# Shaping an antibody against holo-[acyl-carrier-protein] synthase

The binder covered a mostly helical surface of bacterial holo-[acyl-carrier-protein] synthase, where aromatic and charged side chains lay beside a loop.

Target sequence: MIVGLGIDVARVDRIEDYLNRFGDRFIARVCTESEQREAARYSHTKSKANHLAGRIAAKEAASKALGTGFSGGVSWKDFEIVRQAGGCPLLRATGVAAQKMSQRGVSNVVLSISHDGGIAAAVVVFEGE

Starting antibody Fv: VH: QVQLQQSGPGLVKPSQTLSLTCAISGDSNSLRSHEWNWIRQSPSRGLEWLGRIYPFLGWKNDYALSVKSRITINPDTSKNQFSLQLNSVTPEDTAVYYCARDADDDPDVFGIWGQGTLVTVSS VL: DIQMTQSPSSLSASVGDRVTITCRASQTVRAYLAWYQQKPGKAPKLLIYAASTLQSGVPSRFSGSGSGTDFTLTISSLQPEDFATYYCQQAWNPPTFGQGTKVEIK

A model of the two together, with the target as the first chain:
Amino acid sequence: MIVGLGIDVARVDRIEDYLNRFGDRFIARVCTESEQREAARYSHTKSKANHLAGRIAAKEAASKALGTGFSGGVSWKDFEIVRQAGGCPLLRATGVAAQKMSQRGVSNVVLSISHDGGIAAAVVVFEGE
Amino acid sequence: QVQLQQSGPGLVKPSQTLSLTCAISGDSNSLRSHEWNWIRQSPSRGLEWLGRIYPFLGWKNDYALSVKSRITINPDTSKNQFSLQLNSVTPEDTAVYYCARDADDDPDVFGIWGQGTLVTVSS
Amino acid sequence: DIQMTQSPSSLSASVGDRVTITCRASQTVRAYLAWYQQKPGKAPKLLIYAASTLQSGVPSRFSGSGSGTDFTLTISSLQPEDFATYYCQQAWNPPTFGQGTKVEIK
């Protein structure tokens, strides 16, 4: 049974602007340590912004699927995007986000990320009960 | 010359909500181009960053873990202000509260501070 | 959160003395460290950011050094207006402050 659904889009150029203004501390605000290490593999600001746009869209979509946004103690780092071999992204949750997901009966999370035309899009589905 | 002017009550009863406002003068468009913080100071706890509001794909908040469940920071672009609400206060929330803007060259450093507001939580 | 520990908690010094205050982070903050001066009844005033960059309008007798976890604020020749409390603040994420170092006249 679907117990939550979220979609979000992020413009790569706006994330690039934020990277140019704030650098690696922007990444440290929104990314877990593992995500920061993966982002560091991108040497050019534009390619790094494209990568981060997908991660940010996924976390925003997850917060929408939870119904909270980033409120009530739910924060960016409560969500972690992990890439499997073969490129399939997974979403993990910790902290307050994980607690709220458990309270809603979430047992599985499905995530898809796509990029085109300077836009990253993400869909998150919570399944449970 | 950018200045931050704080307002709000200095006495709040336990279990009620602490509410403060910080007005920005000297730059009518600065709210959307900078980051806006609340920091408090008490003799027992020293300086504590409470949270911020900043423009990033809309308005975003980051809150300190210690107050994350009780705090809200909102912008008011029409009044060039931002606010603090802290719910369910106890005497441990007694402190001088400051609003602050980021430094020009460093978004996580506080270059401009309000005058401070002593808020006492007491019955 | 990253804990910041200052040393010493207080010190007494005379005008003209060289004063050194240290700050240790519980984990690396790279070079993202700031120093503030605070006088009674006033808001903190930014002195140094990025470990060693002097804020505009701050006298050159103030200097900062360090990286990683260990940082130092130095006042090369203490002046009467420098008797205050000094705070370090890591600017990595989320911001946290040291407990302060009070510099008193002796």
């Amino acid at each position: 049974m679907i117990v939550g659904l979220g979609i979000d889009v992020a413009r790569v150029d706006r994330i690039e602007d934020y990277l140019n203004r704030f650098g690696d501390r922007f990444i440290a605000r929104v990314c877990t340590e593992s995500e920061q290490r993966e982002a560091a593999r991108y040497s050019h600001t534009k390619s790094k912004a494209n990568h981060l746009a997908g991660r940010i869209a996924a976390k925003e979509a997850a917060s929408k699927a939870l119904g909270t946004g980033f409120s009530g103690g739910v924060s960016w780092k409560d969500f972690e995007i992990v890439r499997q071999a073969g490129g399939c992204p997974l979403l993990r949750a910790t902290g307050v986000a994980a607690q709220k997901m458990s309270q809603r009966g979430v047992s599985n999370v499905v995530l898809s990320i796509s990029h085109d035309g300077g836009i990253a899009a993400a869909v998150v589905v919570f399944e449970g009960e | 010359q950018v200045q931050l002017q704080q307002s709000g009550p200095g006495l709040v009863k336990p279990s009620q909500t602490l509410s403060l406002t910080c007005a920005i003068s000297g730059d009518s468009n600065s709210l959307r181009s900078h980051e806006w913080n609340w920091i408090r100071q008490s003799p027992s706890r020293g300086l504590e960053w409470l949270g911020r509001i900043y423009p990033f794909l809309g308005w975003k908040n980051d809150y300190a873990l210690s107050v994350k469940s009780r705090i809200t920071i909102n912008p008011d672009t029409s009044k060039n202000q931002f606010s603090l609400q802290l719910n369910s206060v106890t005497p441990e929330d007694t402190a001088v509260y400051y609003c602050a803007r980021d430094a020009d060259d460093d978004p996580d450093v506080f270059g401009i501070w309000g005058q401070g507001t002593l808020v006492t939580v007491s019955s | 959160d990253i804990q910041m520990t200052q040393s010493p908690s207080s010190l007494s010094a005379s005008v003209g003395d060289r004063v050194t205050i240290t700050c240790r982070a519980s984990q690396t903050v790279r070079a993202y460290l700031a120093w503030y001066q605070q006088k009674p009844g006033k808001a903190p005033k930014l002195l140094i950011y990025a470990a060693s960059t002097l804020q505009s309008g701050v006298p050159s007798r103030f200097s900062g050094s360090g990286s990683g976890t260990d940082f130092t604020l130095t006042i090369s020749s203490l002046q009467p207006e420098d008797f205050a409390t000094y705070y370090c603040q890591q600017a990595w994420n989320p911001p946290t402050f040291g407990q302060g170092t009070k510099v008193e006249i002796k």

HC and LC denote the antibody's heavy and light chains, and numbering is sequential along each chain. All structures and binding effects described here were computed, and none was measured.

At the start, HC Phe56 in CDR-H2 sat in a hydrophobic patch formed by target Ile15, Tyr18, Phe26, Ile56 and Trp76. HC Glu35, Asp106 and Asp108 supplied negative charge to a basic patch at target Arg25 and Arg29, while the LC covered target Asp24, Arg25 and Ala28.

## Round 1

LC p.Trp92Lys, in CDR-L3, left predicted binding about unchanged. The tryptophan had rested against target Asp24, Arg25 and Ala28, whereas lysine only grazed Arg25. The salt bridge from LC Arg30 to target Asp24 also disappeared, but new polar contacts between the HC and target Arg21 may have compensated. The starting antibody remained the working design.

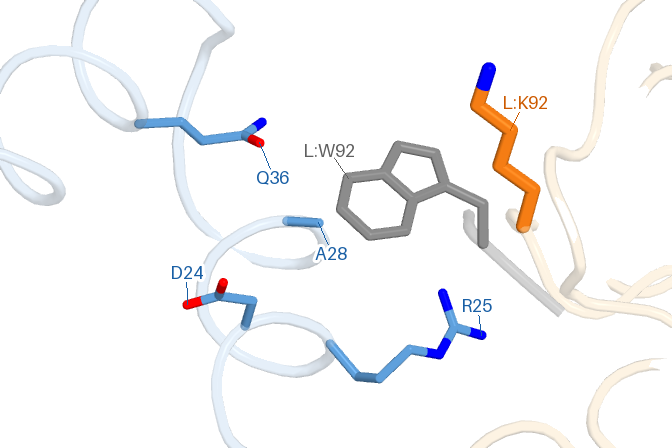
LC p.Trp92Lys, with the old side chain gray, the new one orange, and target Asp24, Arg25, Ala28 and Gln36 blue. The close-ups each come from a single predicted structure, whose polar contacts are dashed; the text counts only contacts that most of the models share.

## Round 2

With HC p.Tyr54Phe, HC p.Pro107Leu and LC p.Tyr32Leu, predicted binding was far weaker. HC Tyr54 had brushed target Tyr18, Arg29 and Trp76; HC Pro107 in CDR-H3 had leaned on target Phe22; and LC Tyr32 in CDR-L1 had lain against target Arg25. The variant could not be placed reliably, so its contacts offered no explanation, and it was dropped.

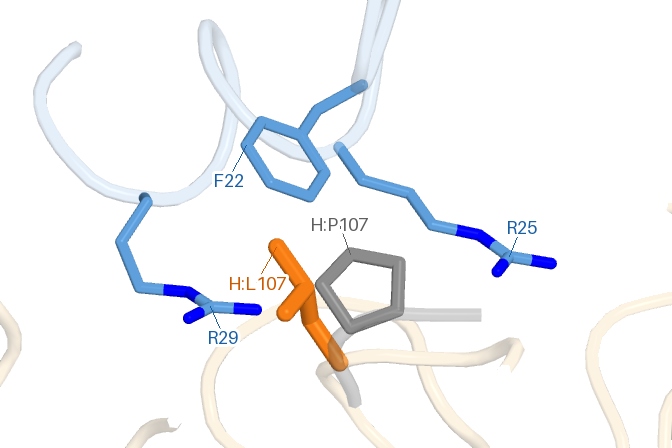
HC p.Pro107Leu with target Phe22, Arg25 and Arg29.

## Round 3

Together, HC p.Arg52Tyr, HC p.Pro107Gln and LC p.Arg30Tyr were predicted to destabilize the complex severely. Replacing HC Arg52 removed a positive charge near target Arg29, which might seem helpful. However, that arginine also provided packing, as HC Pro107 did at target Phe22, and tyrosine could not reproduce the salt bridge from LC Arg30 to target Asp24. No dependable binding geometry emerged, and nothing was kept.

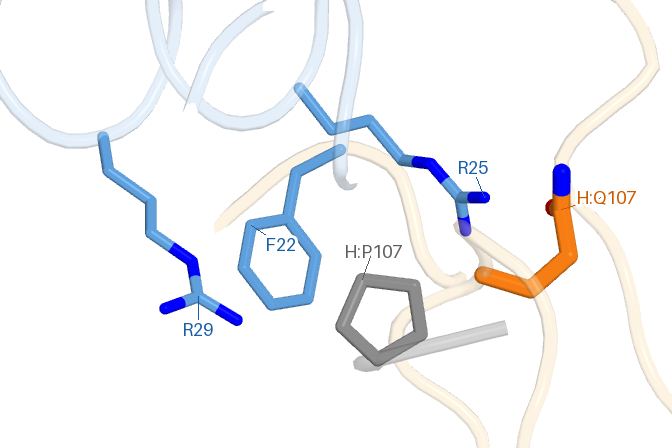
HC p.Pro107Gln, overlaid on the earlier pose, with target Phe22, Arg25 and Arg29.

## Round 4

Predicted binding was essentially the same after HC p.Pro55Val. This CDR-H2 proline had only skimmed target Tyr18, and valine made no lasting contact, suggesting that the position contributed little directly. A hydrogen bond from LC Asn93 to the backbone of target Ala28 was lost without evident cost. The edit was not retained.

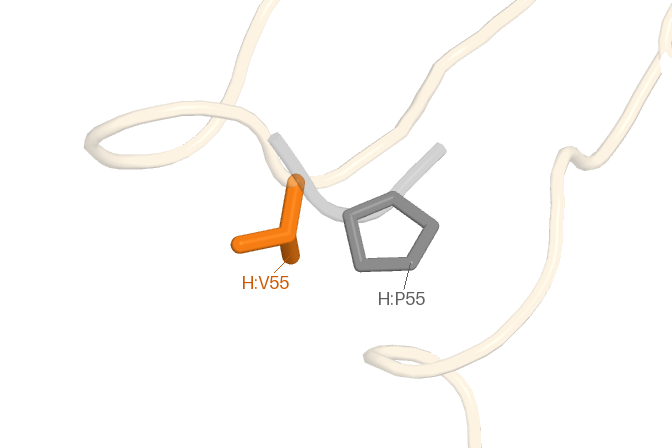
HC p.Pro55Val, with no target residue near enough to draw.

## Round 5

HC p.Phe56Leu made no appreciable difference to predicted binding. Leucine still met target Tyr18, Phe26 and Trp76 but gave up the packing against Ile15 and Ile56. Meanwhile, HC Tyr54 settled against target Arg29 and HC Leu57 against target Ala10, perhaps offsetting the smaller hydrophobic side chain. The working design kept phenylalanine.

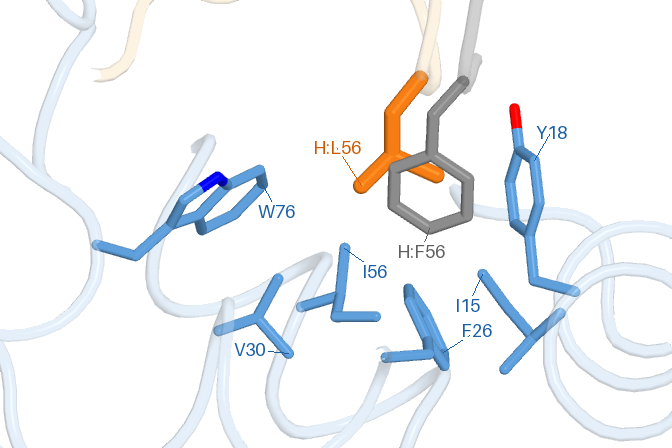
HC p.Phe56Leu among target Ile15, Tyr18, Phe26, Ile56 and Trp76.

## Round 6

The combination of HC p.Tyr54Gln, HC p.Pro107Leu and LC p.Tyr32Arg greatly reduced predicted binding. It removed the rings lying against target Phe22 and Arg25, along with the lightly engaged HC Tyr54. LC Arg32 might also have repelled target Arg25, but without a trustworthy pose this remained conjecture. The edits were discarded.

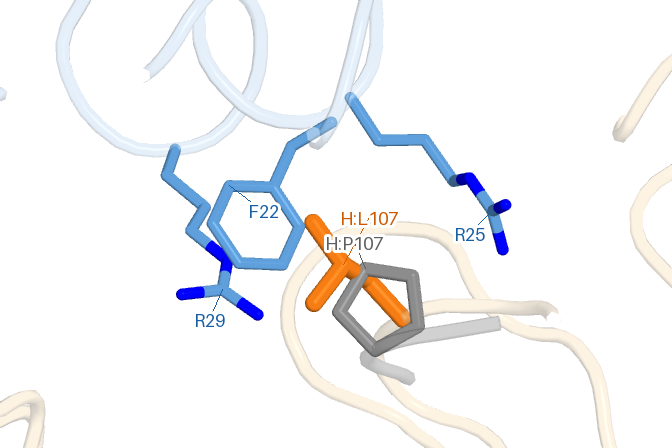
HC p.Pro107Leu, superimposed on the earlier pose, with target Phe22, Arg25 and Arg29.

## Round 7

After HC p.Arg52Leu, HC p.Phe56Gln and LC p.Tyr32Asn, predicted binding was weaker. The antibody sat differently: HC residue 52 moved from target Arg29 to Arg25, and LC residue 32 exchanged packing against target Arg25 for a hydrogen bond to Arg21. HC Gln56 left the hydrophobic patch for target Ala28. A polar amide plausibly suited that patch poorly, although its effect was not isolated. The working design stood.

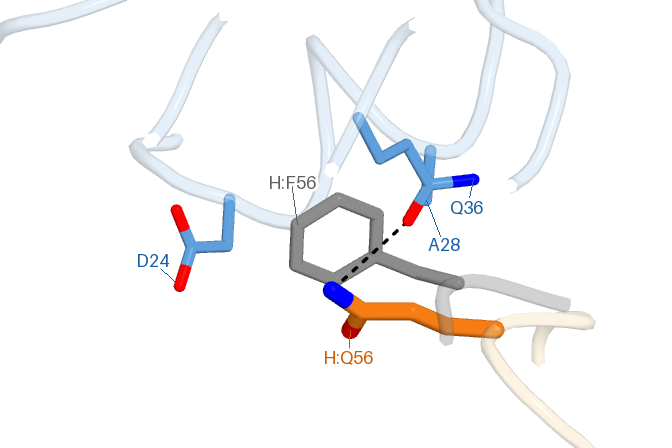
HC p.Phe56Gln, with the old binder laid onto the new pose, near target Asp24, Ala28 and Gln36.

## Round 8

HC p.Phe56Trp made predicted binding stronger. Tryptophan retained target Tyr18 and Phe26 while trading Ile15, Ile56 and Trp76 for Phe22 and Arg29. Its broad indole ring may have suited both the aromatic neighbours and the arginine. Nearby, HC Leu57 gained packing and a backbone hydrogen bond with target Tyr18, and HC Tyr54 closed onto target Arg29, although HC Lys68 lost its hydrogen bond to target Ser75. This variant became the working design.

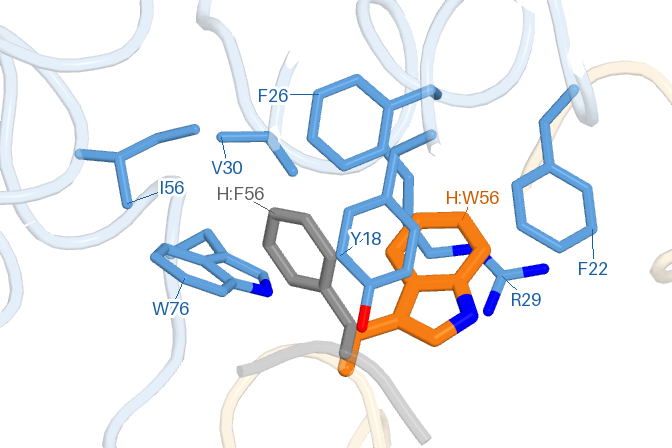
HC p.Phe56Trp with target Tyr18, Phe22, Phe26, Arg29 and Trp76.

## Round 9

HC p.Pro55Val, HC p.Trp56Phe and HC p.Leu57Arg sharply reduced predicted binding. These consecutive CDR-H2 residues had all touched target Tyr18, the proline only faintly, and the variant had no credible placement. Returning to phenylalanine reversed the previous gain, but the size of the loss went unexplained. The working design retained HC Trp56.

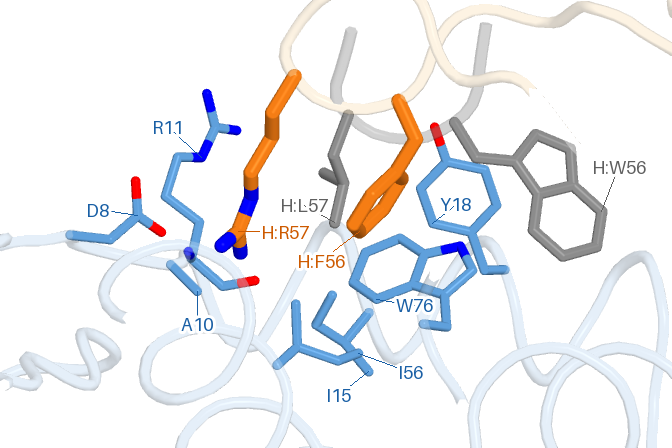
HC p.Trp56Phe and p.Leu57Arg, overlaid on the earlier pose, with target Asp8, Ala10, Tyr18 and Trp76.

## Round 10

Introducing HC p.Leu57Tyr, HC p.Trp59Tyr and HC p.Lys60Tyr was predicted to destabilize the complex greatly. HC Leu57 had engaged target Tyr18, and HC Trp59 had grazed target Phe70. HC Lys60 had paired its charge with target Glu60 while lying against Phe70 and Trp76. Tyrosine could offer packing but no positive charge, a possible cause that the uncertain pose could not confirm. None of the edits was carried forward.

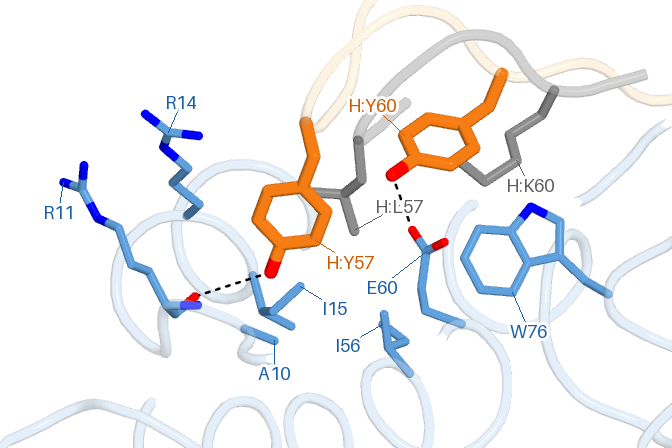
HC p.Leu57Tyr and p.Lys60Tyr with target Ala10, Arg14, Glu60 and Trp76.

## Round 11

Predicted binding improved with HC p.Trp56Phe, HC p.Leu57Gly and HC p.Pro107Arg. Phenylalanine returned to target Ile56 and Trp76 while holding Tyr18 and Phe26, and glycine gave up target Tyr18 for a glancing contact with Arg14. HC Arg107 lay against target Phe22 and Arg29, both vacated by the tryptophan, despite sharing the latter's charge. Target Arg25 gained packing from HC Asp108 and a hydrogen bond from the LC Ala91 backbone.

Nearby HC acids may have tempered the repulsion, but no single edit could be credited. All three entered the working design.

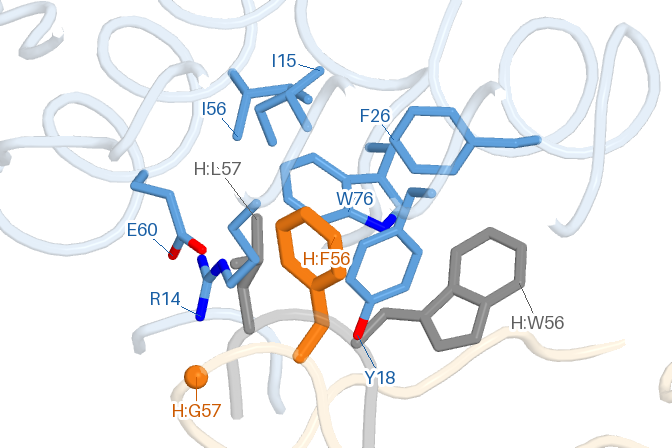
HC p.Trp56Phe and p.Leu57Gly with target Arg14, Tyr18, Phe26, Ile56 and Trp76.

## Round 12

HC p.Phe56Lys, LC p.Tyr32Leu and LC p.Asn93Phe gave much weaker predicted binding. In a rearranged complex, HC Lys56 lay against target Asp24, while LC residue 32 lost its hold on target Asp24 and Arg25. LC residue 93, previously bonded to the backbone of target Ala28, now reached target Tyr18, Phe22 and Phe26. The patch may have favored this new ring over a charged lysine. The variant was set aside.

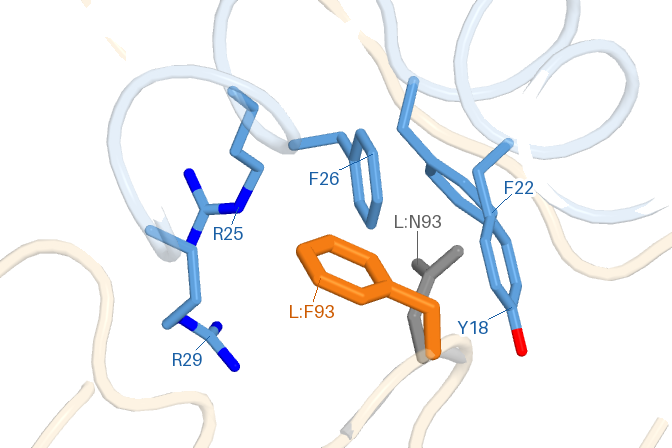
LC p.Asn93Phe, with the old binder laid onto the new pose, among target Tyr18, Phe22, Arg25, Phe26 and Arg29.

## Round 13

With HC p.Phe56Val, LC p.Ala91Thr and LC p.Trp92Leu, predicted binding was greatly reduced. Valine may have underfilled the hydrophobic patch, while the CDR-L3 edits may have disturbed the backbone hydrogen bond and packing at target Arg25. No reliable structure was available to check either idea, and the working design stayed unchanged.

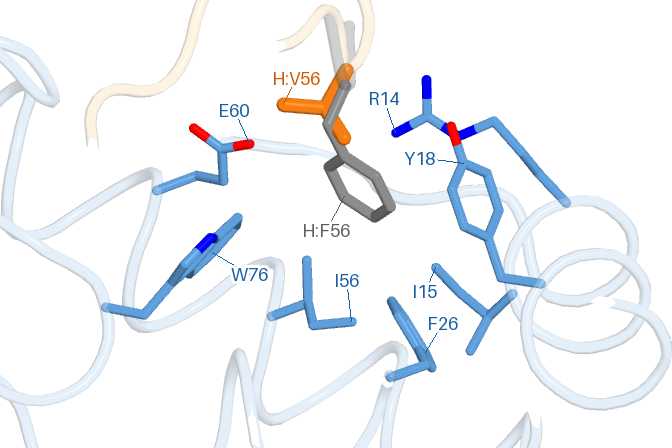
HC p.Phe56Val, superimposed on the earlier pose, with target Tyr18, Phe26, Ile56 and Trp76.

## Round 14

HC p.Tyr54Asp, HC p.Asp108Glu and LC p.Asn93Met left predicted binding far weaker. HC Tyr54 had hydrogen-bonded to target Trp76, and LC Asn93 to the backbone of target Ala28. HC Asp108 had bridged target Arg25 and Arg29, where glutamate would preserve the charge but alter the reach. The variant's placement was too uncertain to reveal a cause, and it was dropped.

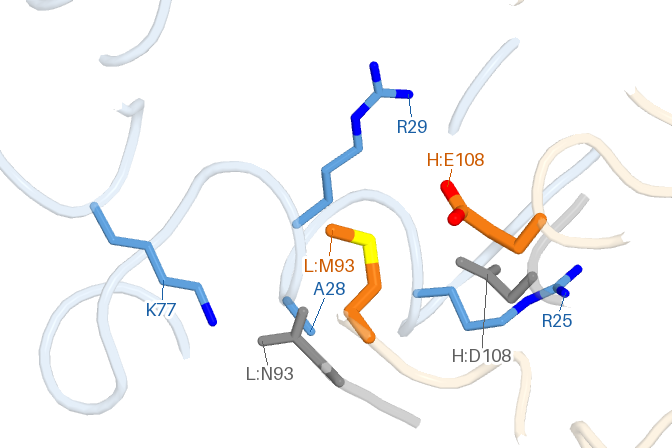
HC p.Asp108Glu and LC p.Asn93Met with target Arg25, Ala28, Arg29 and Lys77.

## Round 15

HC p.Pro55Val, HC p.Gly57Arg and LC p.Ala31Ser were predicted to stabilize the complex. Where glycine had merely brushed target Arg14, HC Arg57 formed salt bridges with target Asp8 and Glu60, hydrogen-bonded to the Val9 backbone and rested against Ala10. HC residue 55 still only skimmed target Tyr18, and LC residue 31 had no persistent contact before or after. The arginine was therefore the likeliest contributor, though it was never tested alone. All three edits were kept.

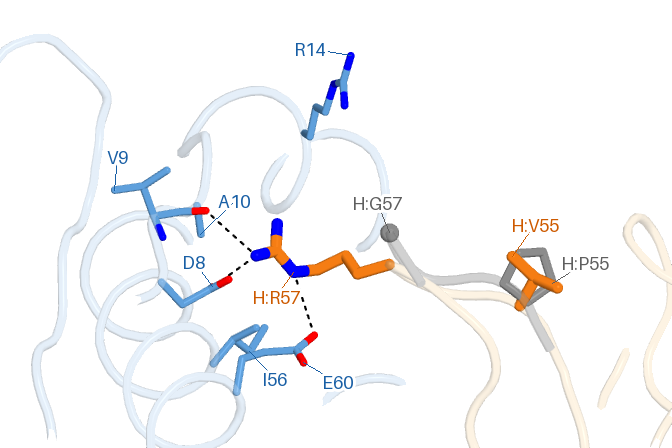
HC p.Gly57Arg and p.Pro55Val with target Asp8, Val9, Ala10 and Glu60.

## What the predictions favored

The round 15 design was the best overall, with far stronger predicted binding than the start. Its net edits were HC p.Pro55Val, HC p.Leu57Arg, HC p.Pro107Arg and LC p.Ala31Ser.

Final sequence: VH: QVQLQQSGPGLVKPSQTLSLTCAISGDSNSLRSHEWNWIRQSPSRGLEWLGRIYVFRGWKNDYALSVKSRITINPDTSKNQFSLQLNSVTPEDTAVYYCARDADDDRDVFGIWGQGTLVTVSS VL: DIQMTQSPSSLSASVGDRVTITCRASQTVRSYLAWYQQKPGKAPKLLIYAASTLQSGVPSRFSGSGSGTDFTLTISSLQPEDFATYYCQQAWNPPTFGQGTKVEIK

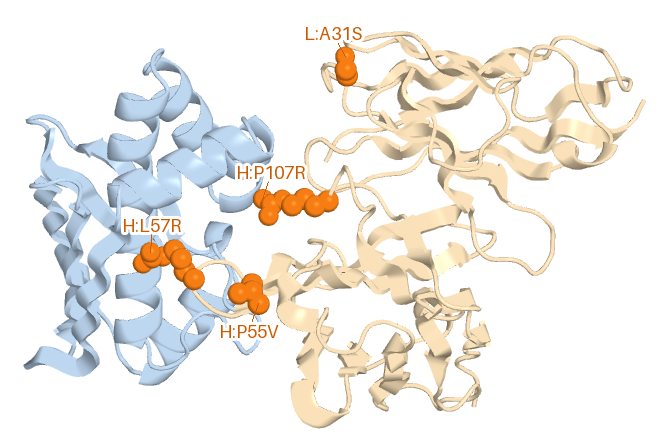
The whole final complex, with the target pale blue, the binder pale orange and side chains differing from the start as orange spheres.

The predictions favored a sizeable hydrophobic side chain at HC 56, facing target Tyr18 and Phe26. As single edits, leucine matched phenylalanine and tryptophan surpassed it. At HC 57 they favored an arginine reaching target Asp8 and Glu60, but only in context: the round 9 variant also had it and fared badly, differing from the final design only by lacking HC Arg107 and LC Ser31. Of those two, only HC Arg107 made steady contact, at target Phe22 and Arg29.

The best design also preserved acids at HC 35, 106 and 108 opposite the basic patch, HC Lys60 opposite target Glu60, and LC Tyr32 against target Arg25, although none was tested singly. HC 55 and LC 92 each tolerated a substitution. Combinations to avoid, according to the predictions, were those placing a small, polar or charged residue at HC 56, or replacing HC Arg52, HC Tyr54 or LC Tyr32.